# Nanobody replacements against bacterial gluconokinase

Target, gluconokinase: MILIVMGVSGCGKSTIGQMLADKFNCEFYDGDDFHPAENIAKMSQGIPLNDDDRAPWLRAIQQAIHQLIVEGKDGVFACSALKERYRAILLENNPDTYFVYLKGSYETIWERMSARAGHYMKAGMLQSQFEALEEPANAITVDISGSPETMIAAILKQLSAS

Starting nanobody, numbered sequentially along the chain: QLQLVETGGGLVKPGGSLRLSCVVSGFSISGYAMAWVRQAPGKELEWVSSIHGKYGIEYYEDSVKGRFTISTDNAKNTLYLQMSSLKPEDTAVYYCARFDKIGEDSWRVHWGQGTQVTVSS

A model of the two together, with the target as the first chain:
Amino acid sequence: MILIVMGVSGCGKSTIGQMLADKFNCEFYDGDDFHPAENIAKMSQGIPLNDDDRAPWLRAIQQAIHQLIVEGKDGVFACSALKERYRAILLENNPDTYFVYLKGSYETIWERMSARAGHYMKAGMLQSQFEALEEPANAITVDISGSPETMIAAILKQLSAS
Amino acid sequence: QLQLVETGGGLVKPGGSLRLSCVVSGFSISGYAMAWVRQAPGKELEWVSSIHGKYGIEYYEDSVKGRFTISTDNAKNTLYLQMSSLKPEDTAVYYCARFDKIGEDSWRVHWGQGTQVTVSS
Repeated sequence: MILIVMGVSGCGKSTIGQMLADKFNCEFYDGDDFHPAENIAKMSQGIPLNDDDRAPWLRAIQQAIHQLIVEGKDGVFACSALKERYRAILLENNPDTYFVYLKGSYETIWERMSARAGHYMKAGMLQSQFEALEEPANAITVDISGSPETMIAAILKQLSAS
Repeated sequence: QLQLVETGGGLVKPGGSLRLSCVVSGFSISGYAMAWVRQAPGKELEWVSSIHGKYGIEYYEDSVKGRFTISTDNAKNTLYLQMSSLKPEDTAVYYCARFDKIGEDSWRVHWGQGTQVTVSS
């Protein structure tokens, strides 16, 4: 089983993703670690990625998921995956792969990111992510207002009901 | 202090080969995204190749695919660029870069001083 934890920047993808990976005794993969250096350089300069920039990144994640499936392994990935067409790429040839959507308001996420020491955040960048977000219809949806432990319990409950 | 030092540049004839090295000191390269970038005279910076040490994923700019190979030696804390079938268009200063993730969608870039590669008959 592969889980892809998705949502806008600052919604807790890495925290929840690592906790799920620990719960399932599998590896956690940060989707940011799959970017080519050209993408990383653009993002470090505040330049938005376009879909041509995203294509090799999404393909690399899709292939990593596929390799785990072929090996019969579980895994948890963090990936923003804000648009349906990005999610479709990740699912190509990847059965038993599910999205976990961490849903939160702009205000909630902004407050969390602003409270973190050393964390870089631009309000315009968060707003553009909400504008790009196409909420998934077929995901395990969890509200981020609860504790991480409450969110994990809600995710596990939805997984057992399917 | 983090330092990146490129070596292995020089003058080579078309069709020749060079191996660039980037020795990193002060920090490990293991688990970091590393890259080679070049700048030809009067041109913008061009991303040549990158490797993510955690997953071993390699990326190549189209004009160098099949001719250049990026690799790491974690024991020596060194990034390599093996260049073969060199062309005059490959003439540039080649820079090593290390990317430090400082947050979600956020990185700091550390640059080397560069090494000159000249491909000429």

All structures were predicted, and every binding outcome was inferred from them rather than measured.

## The CDR3 and CDR2 contacts

The first candidate, E104Y+W107N, had greatly reduced predicted binding. Binder E104 had formed a salt bridge with target K13 and a hydrogen bond to the G10 backbone, while binder W107 had rested against target D32, I40 and M43. The candidate could not be placed reliably, and the loss could not be assigned to either replacement alone.

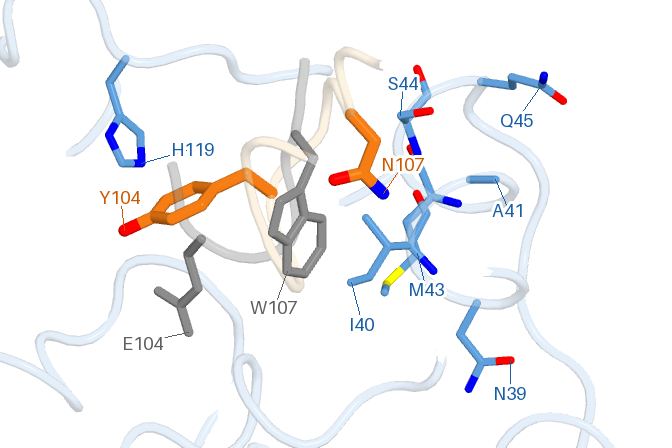
E104Y+W107N is overlaid on the earlier pose near target I40, M43 and S44, with old side chains gray, new ones orange and target residues blue. Here and below, any dashes link polar atoms that lie close in one sampled model; the text counts only contacts that most of the models share.

H52Y+I57H was predicted to be severely damaging. Binder H52 had hydrogen-bonded to the side chain and backbone of target D33, and binder I57 had touched target F34. Extra bulk at 52 or polarity at 57 may have disturbed this patch, but no dependable complex emerged to show which.

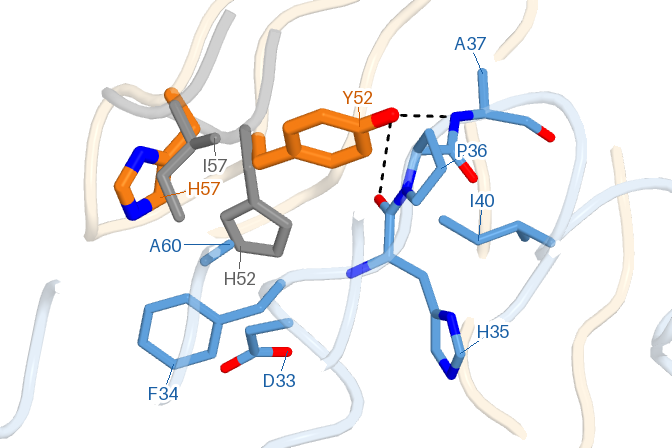
H52Y+I57H is shown with target D33, F34 and H35.

With I57A+D105R, predicted binding was essentially unchanged. Binder A57 lost the contact with target F34. Binder R105 kept the backbone hydrogen bond to target D32 and the contact with M43, while removing a negative charge beside D32. A gain and a loss may have cancelled, or both may have been negligible.

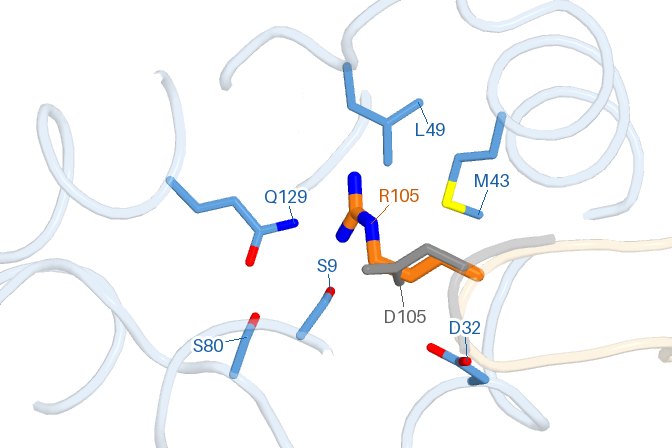
D105R is shown with target S9, D32 and M43.

S50F+Y59F sharply reduced predicted binding. Binder S50 and Y59 had hydrogen-bonded to the target backbone at A37 and F34, respectively. Phenylalanine lacks the hydroxyl for either bond and is much larger than serine, though the candidate's placement was too uncertain to confirm a cause.

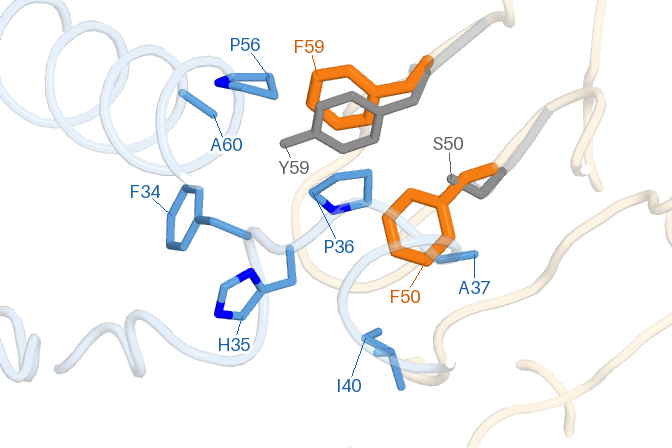
S50F+Y59F is overlaid on the earlier pose beside target F34, H35, P36 and A37.

## Along target residues E27 to I40

Y55K was predicted to be damaging. The binder's tyrosine had lain against target Y29, D33 and F34. Lysine kept only Y29 from that patch and added a salt bridge to target E27. Among other shifts, binder S50 lost its hold on target A37, so the new charge pair apparently did not repay what was given up.

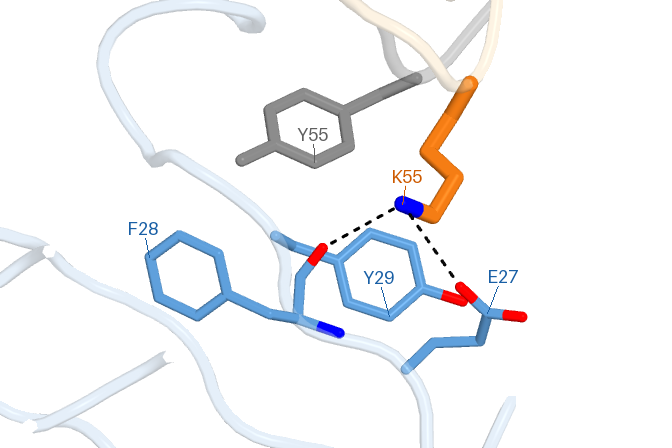
Y55K is shown near target E27, F28 and Y29, with the old binder overlaid on the new pose.

F99L was predicted to be tolerated. Leucine met target A37 and I40 just as phenylalanine had, suggesting that this nonpolar patch needed a hydrophobic partner but not necessarily a ring.

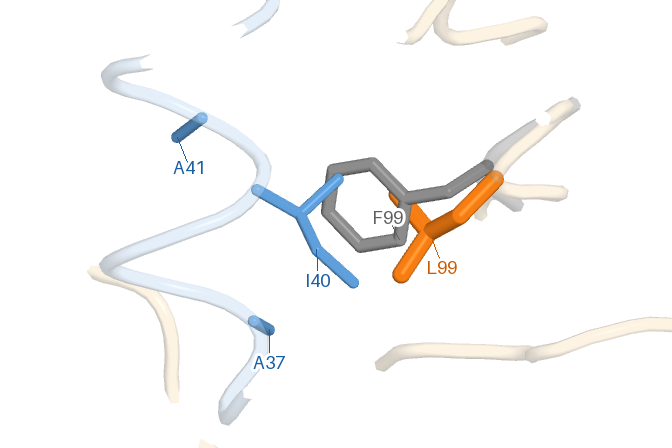
F99L is shown with target A37, I40 and A41.

S50N left predicted binding about the same. Asparagine preserved serine's hydrogen bond to the target A37 backbone, added one to the H35 backbone and touched P36. Binder Y55 also gained a bond to the target D30 backbone. These additions brought no clear benefit, perhaps because polar groups must give up bonds to water to form them.

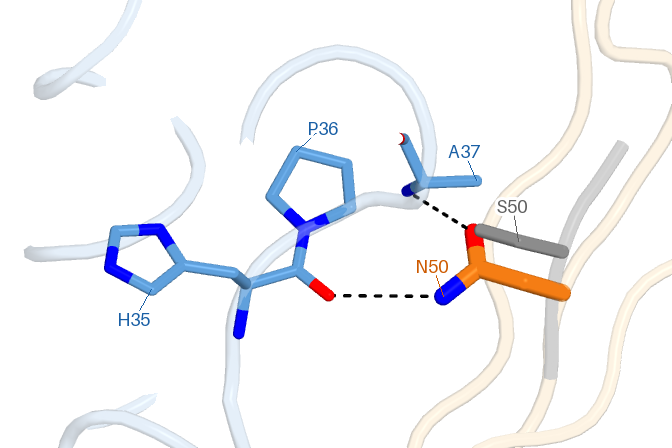
S50N is shown with target H35, P36 and A37.

For H52N+F99L, predicted binding was unchanged. Binder N52 still bonded to the backbone of target D33 but lacked histidine's bond to its side chain, and binder L99 again covered target A37 and I40. The side-chain bond therefore seemed dispensable here.

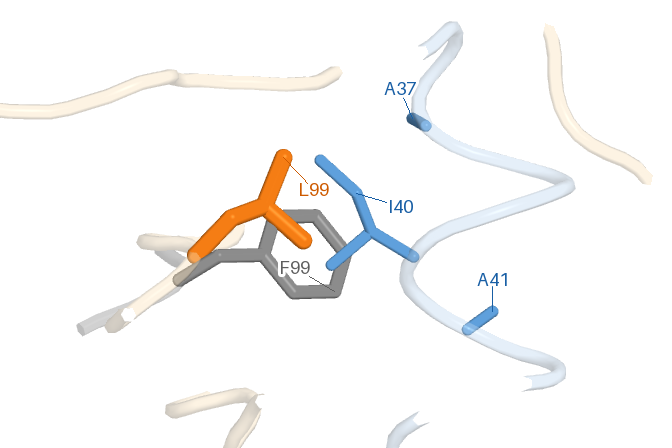
F99L is shown beside target A37, I40 and A41.

S50E was predicted to be highly damaging, and no trustworthy arrangement of the complex was found. The binder's small serine had bonded to the target A37 backbone. Unlike serine and asparagine, charged glutamate cannot donate a side-chain hydrogen bond, and its length and charge probably suited this spot poorly. The starting nanobody remained the best design so far.

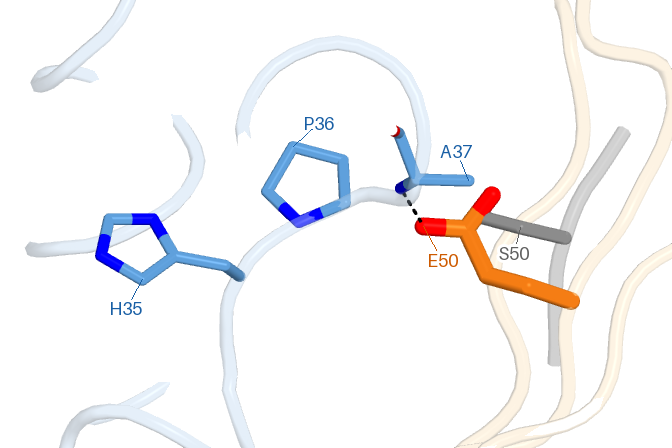
S50E is shown with target H35, P36 and A37.

## The acidic patches facing CDR3 and CDR2

D105G improved predicted binding and was carried forward. Binder D105 had held a negative charge close to target D32. Glycine removed it and kept the backbone hydrogen bond to D32, at the cost of a contact with target M43. Relief of repulsion was a plausible reason. However, D105R had also removed that charge without a net gain, so either I57A had masked the benefit or glycine's small size and flexibility mattered too.

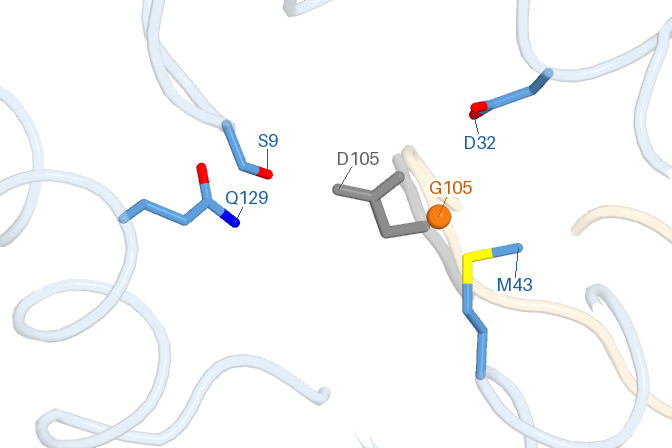
D105G is shown with target S9, D32 and M43.

Added to the D105G design, Y55R reduced predicted binding. Like lysine, arginine paired with target E27 and stayed against Y29, but gave up tyrosine's contacts with D33 and F34. Binder S50 again lost its hydrogen bond to target A37.

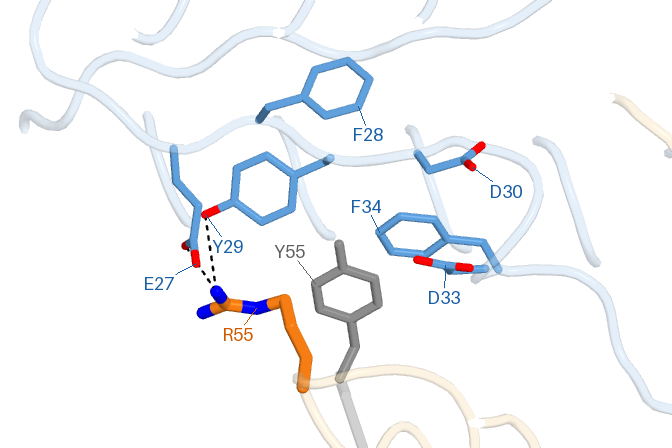
Y55R is shown with target E27, Y29, D33 and F34.

Y55R+S106E was predicted to be very damaging. Binder R55 made the same trade as before, and S50 parted from target A37. Binder position 106 went from grazing target Y120 to resting against M125. The drop exceeded that of Y55R alone, implicating the glutamate, possibly because it returned a negative charge to a loop facing target acids.

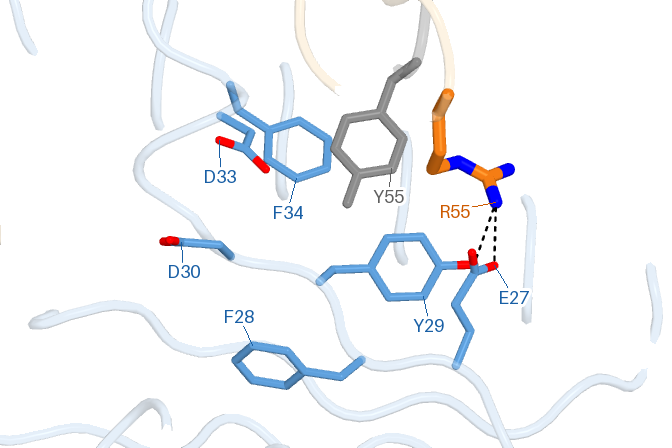
Y55R is shown among target E27, F28, Y29 and F34.

D100Q was predicted to be tolerated, but was not kept. Neither aspartate nor glutamine made a lasting contact with the target, consistent with a CDR3 position contributing little directly to the interface.

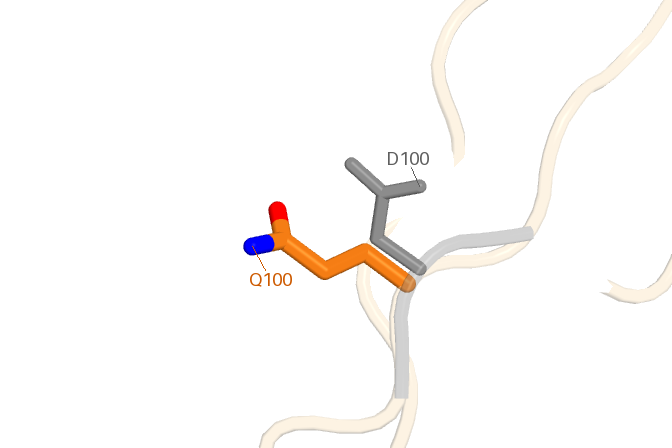
D100Q is shown with no target residue close enough to be drawn.

Predicted binding fell steeply with Y55R+V109L. Binder R55 again reached target E27 and Y29 without D33 or F34. Binder L109 only brushed target S44, as valine had, and binder F99 gained a contact with target A41. These contacts did not explain why the pair fared worse than Y55R alone.

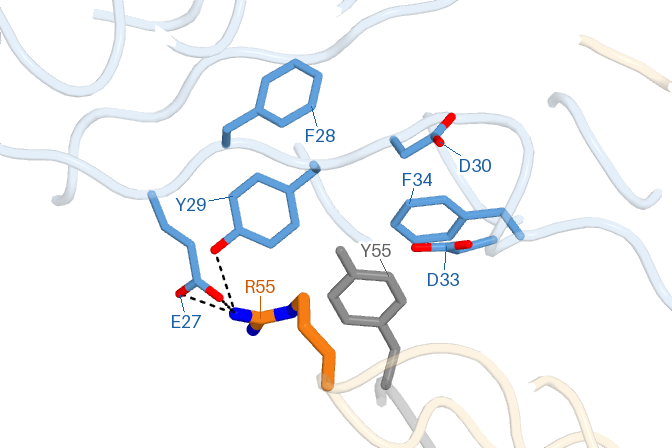
Y55R is shown near target E27, Y29, D33 and F34.

## The CDR3 tryptophan and the CDR2 turn

W107V greatly reduced predicted binding, leaving the nanobody without a well-defined position on the target. Tryptophan had spanned target D32, I40 and M43. Valine is hydrophobic but probably too small to cover that surface, an interpretation that also fitted the earlier candidate containing W107N.

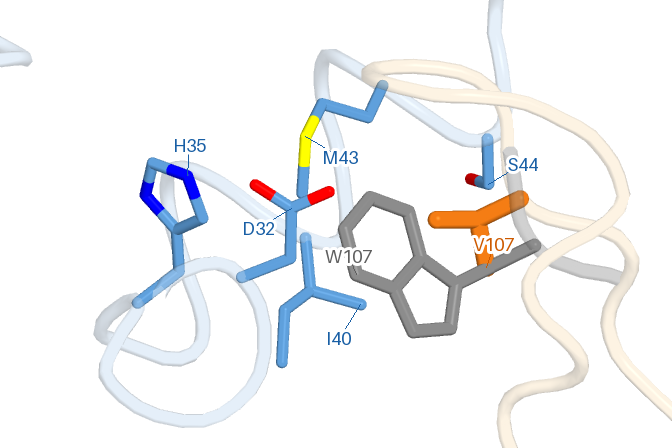
W107V is shown with target D32, I40 and M43.

H52N+Y55R was predicted to be advantageous, and both replacements joined D105G in the best design so far. In the D105G design, binder H52 had shifted to the backbone of target H35, whereas N52 bonded to the backbone of target D33. Binder R55 paired with target E27 and touched Y29, but now also retained F34 and hydrogen-bonded to the F28 backbone. Binder K54 regained a salt bridge with target D33.

Since Y55R alone had been damaging in the same background, asparagine apparently let the loop settle where arginine could be useful. H52N was never tried alone, so its independent contribution remained unknown.

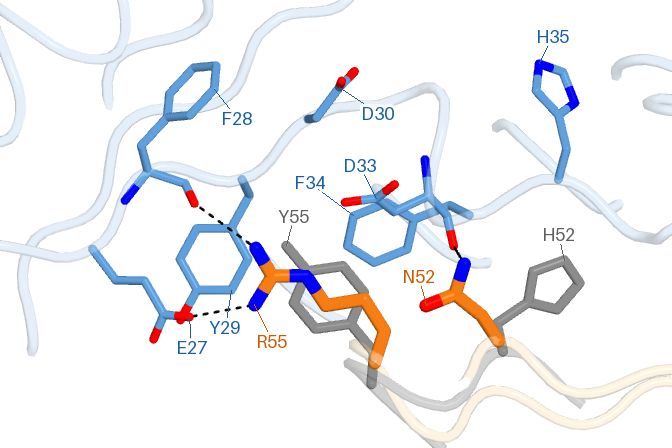
H52N+Y55R is shown with target E27, F28, Y29, D33, F34 and H35.

G53A improved predicted binding further and was kept. Neither glycine nor alanine held a steady contact with the target, but their neighbours rearranged. Binder R55 gained close contact and a salt bridge with target D33, while binder K54 lost its bridge and N52 no longer lay against that residue. Binder I57 moved from target F34 to A60. Alanine restricts the backbone more than glycine does, so the benefit may have come from shaping the loop.

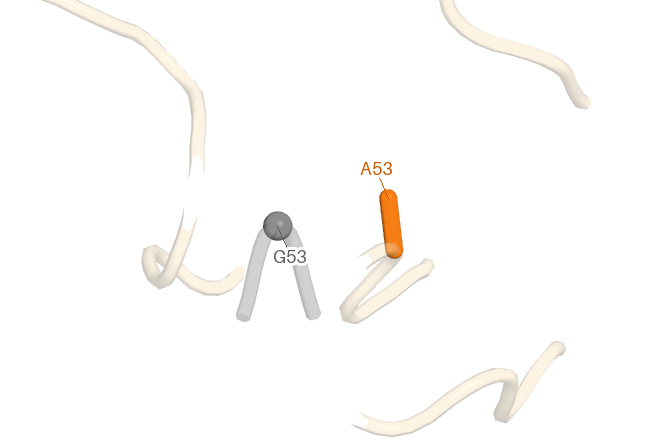
G53A is shown with no target residue near enough to be drawn.

## The whole interface

The best design overall carried H52N+G53A+Y55R+D105G. Its predicted binding was greatly improved over the start, and its interface was modelled with confidence.

Final nanobody: QLQLVETGGGLVKPGGSLRLSCVVSGFSISGYAMAWVRQAPGKELEWVSSINAKRGIEYYEDSVKGRFTISTDNAKNTLYLQMSSLKPEDTAVYYCARFDKIGEGSWRVHWGQGTQVTVSS

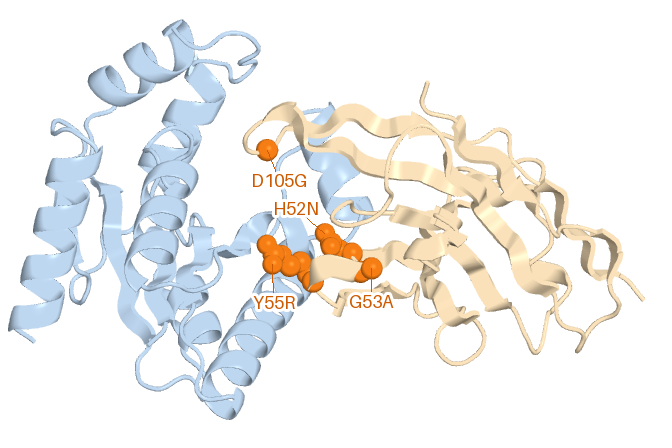
The final complex is shown with the target pale blue, the binder pale orange and the side chains that differ from the start as orange spheres.

The predictions favored a binder that covered the target's A37 to M43 stretch with large hydrophobic side chains. Binder W47, which was never varied, lay against target A37, E38 and A41. Binder position 99 accepted phenylalanine or leucine, while 107 appeared to need tryptophan's broad ring. Binder S50 and Y59 bonded to the target backbone, with a small hydrogen-bond donor preferred at 50.

They also favored complementary charges: binder K101 against target D30 and D32, binder E104 against target K13, and binder R55 between target E27 and D33. That arginine was favorable only alongside N52, when it also kept contact with target F34, and A53 improved the arrangement. At binder 105, glycine was preferred to an acid beside target D32.

The predictions argued against shrinking binder W107, placing glutamate at binder 50 or probably 106, and trading the contacts of binder 55 with target D33 and F34 for a lone salt bridge to E27.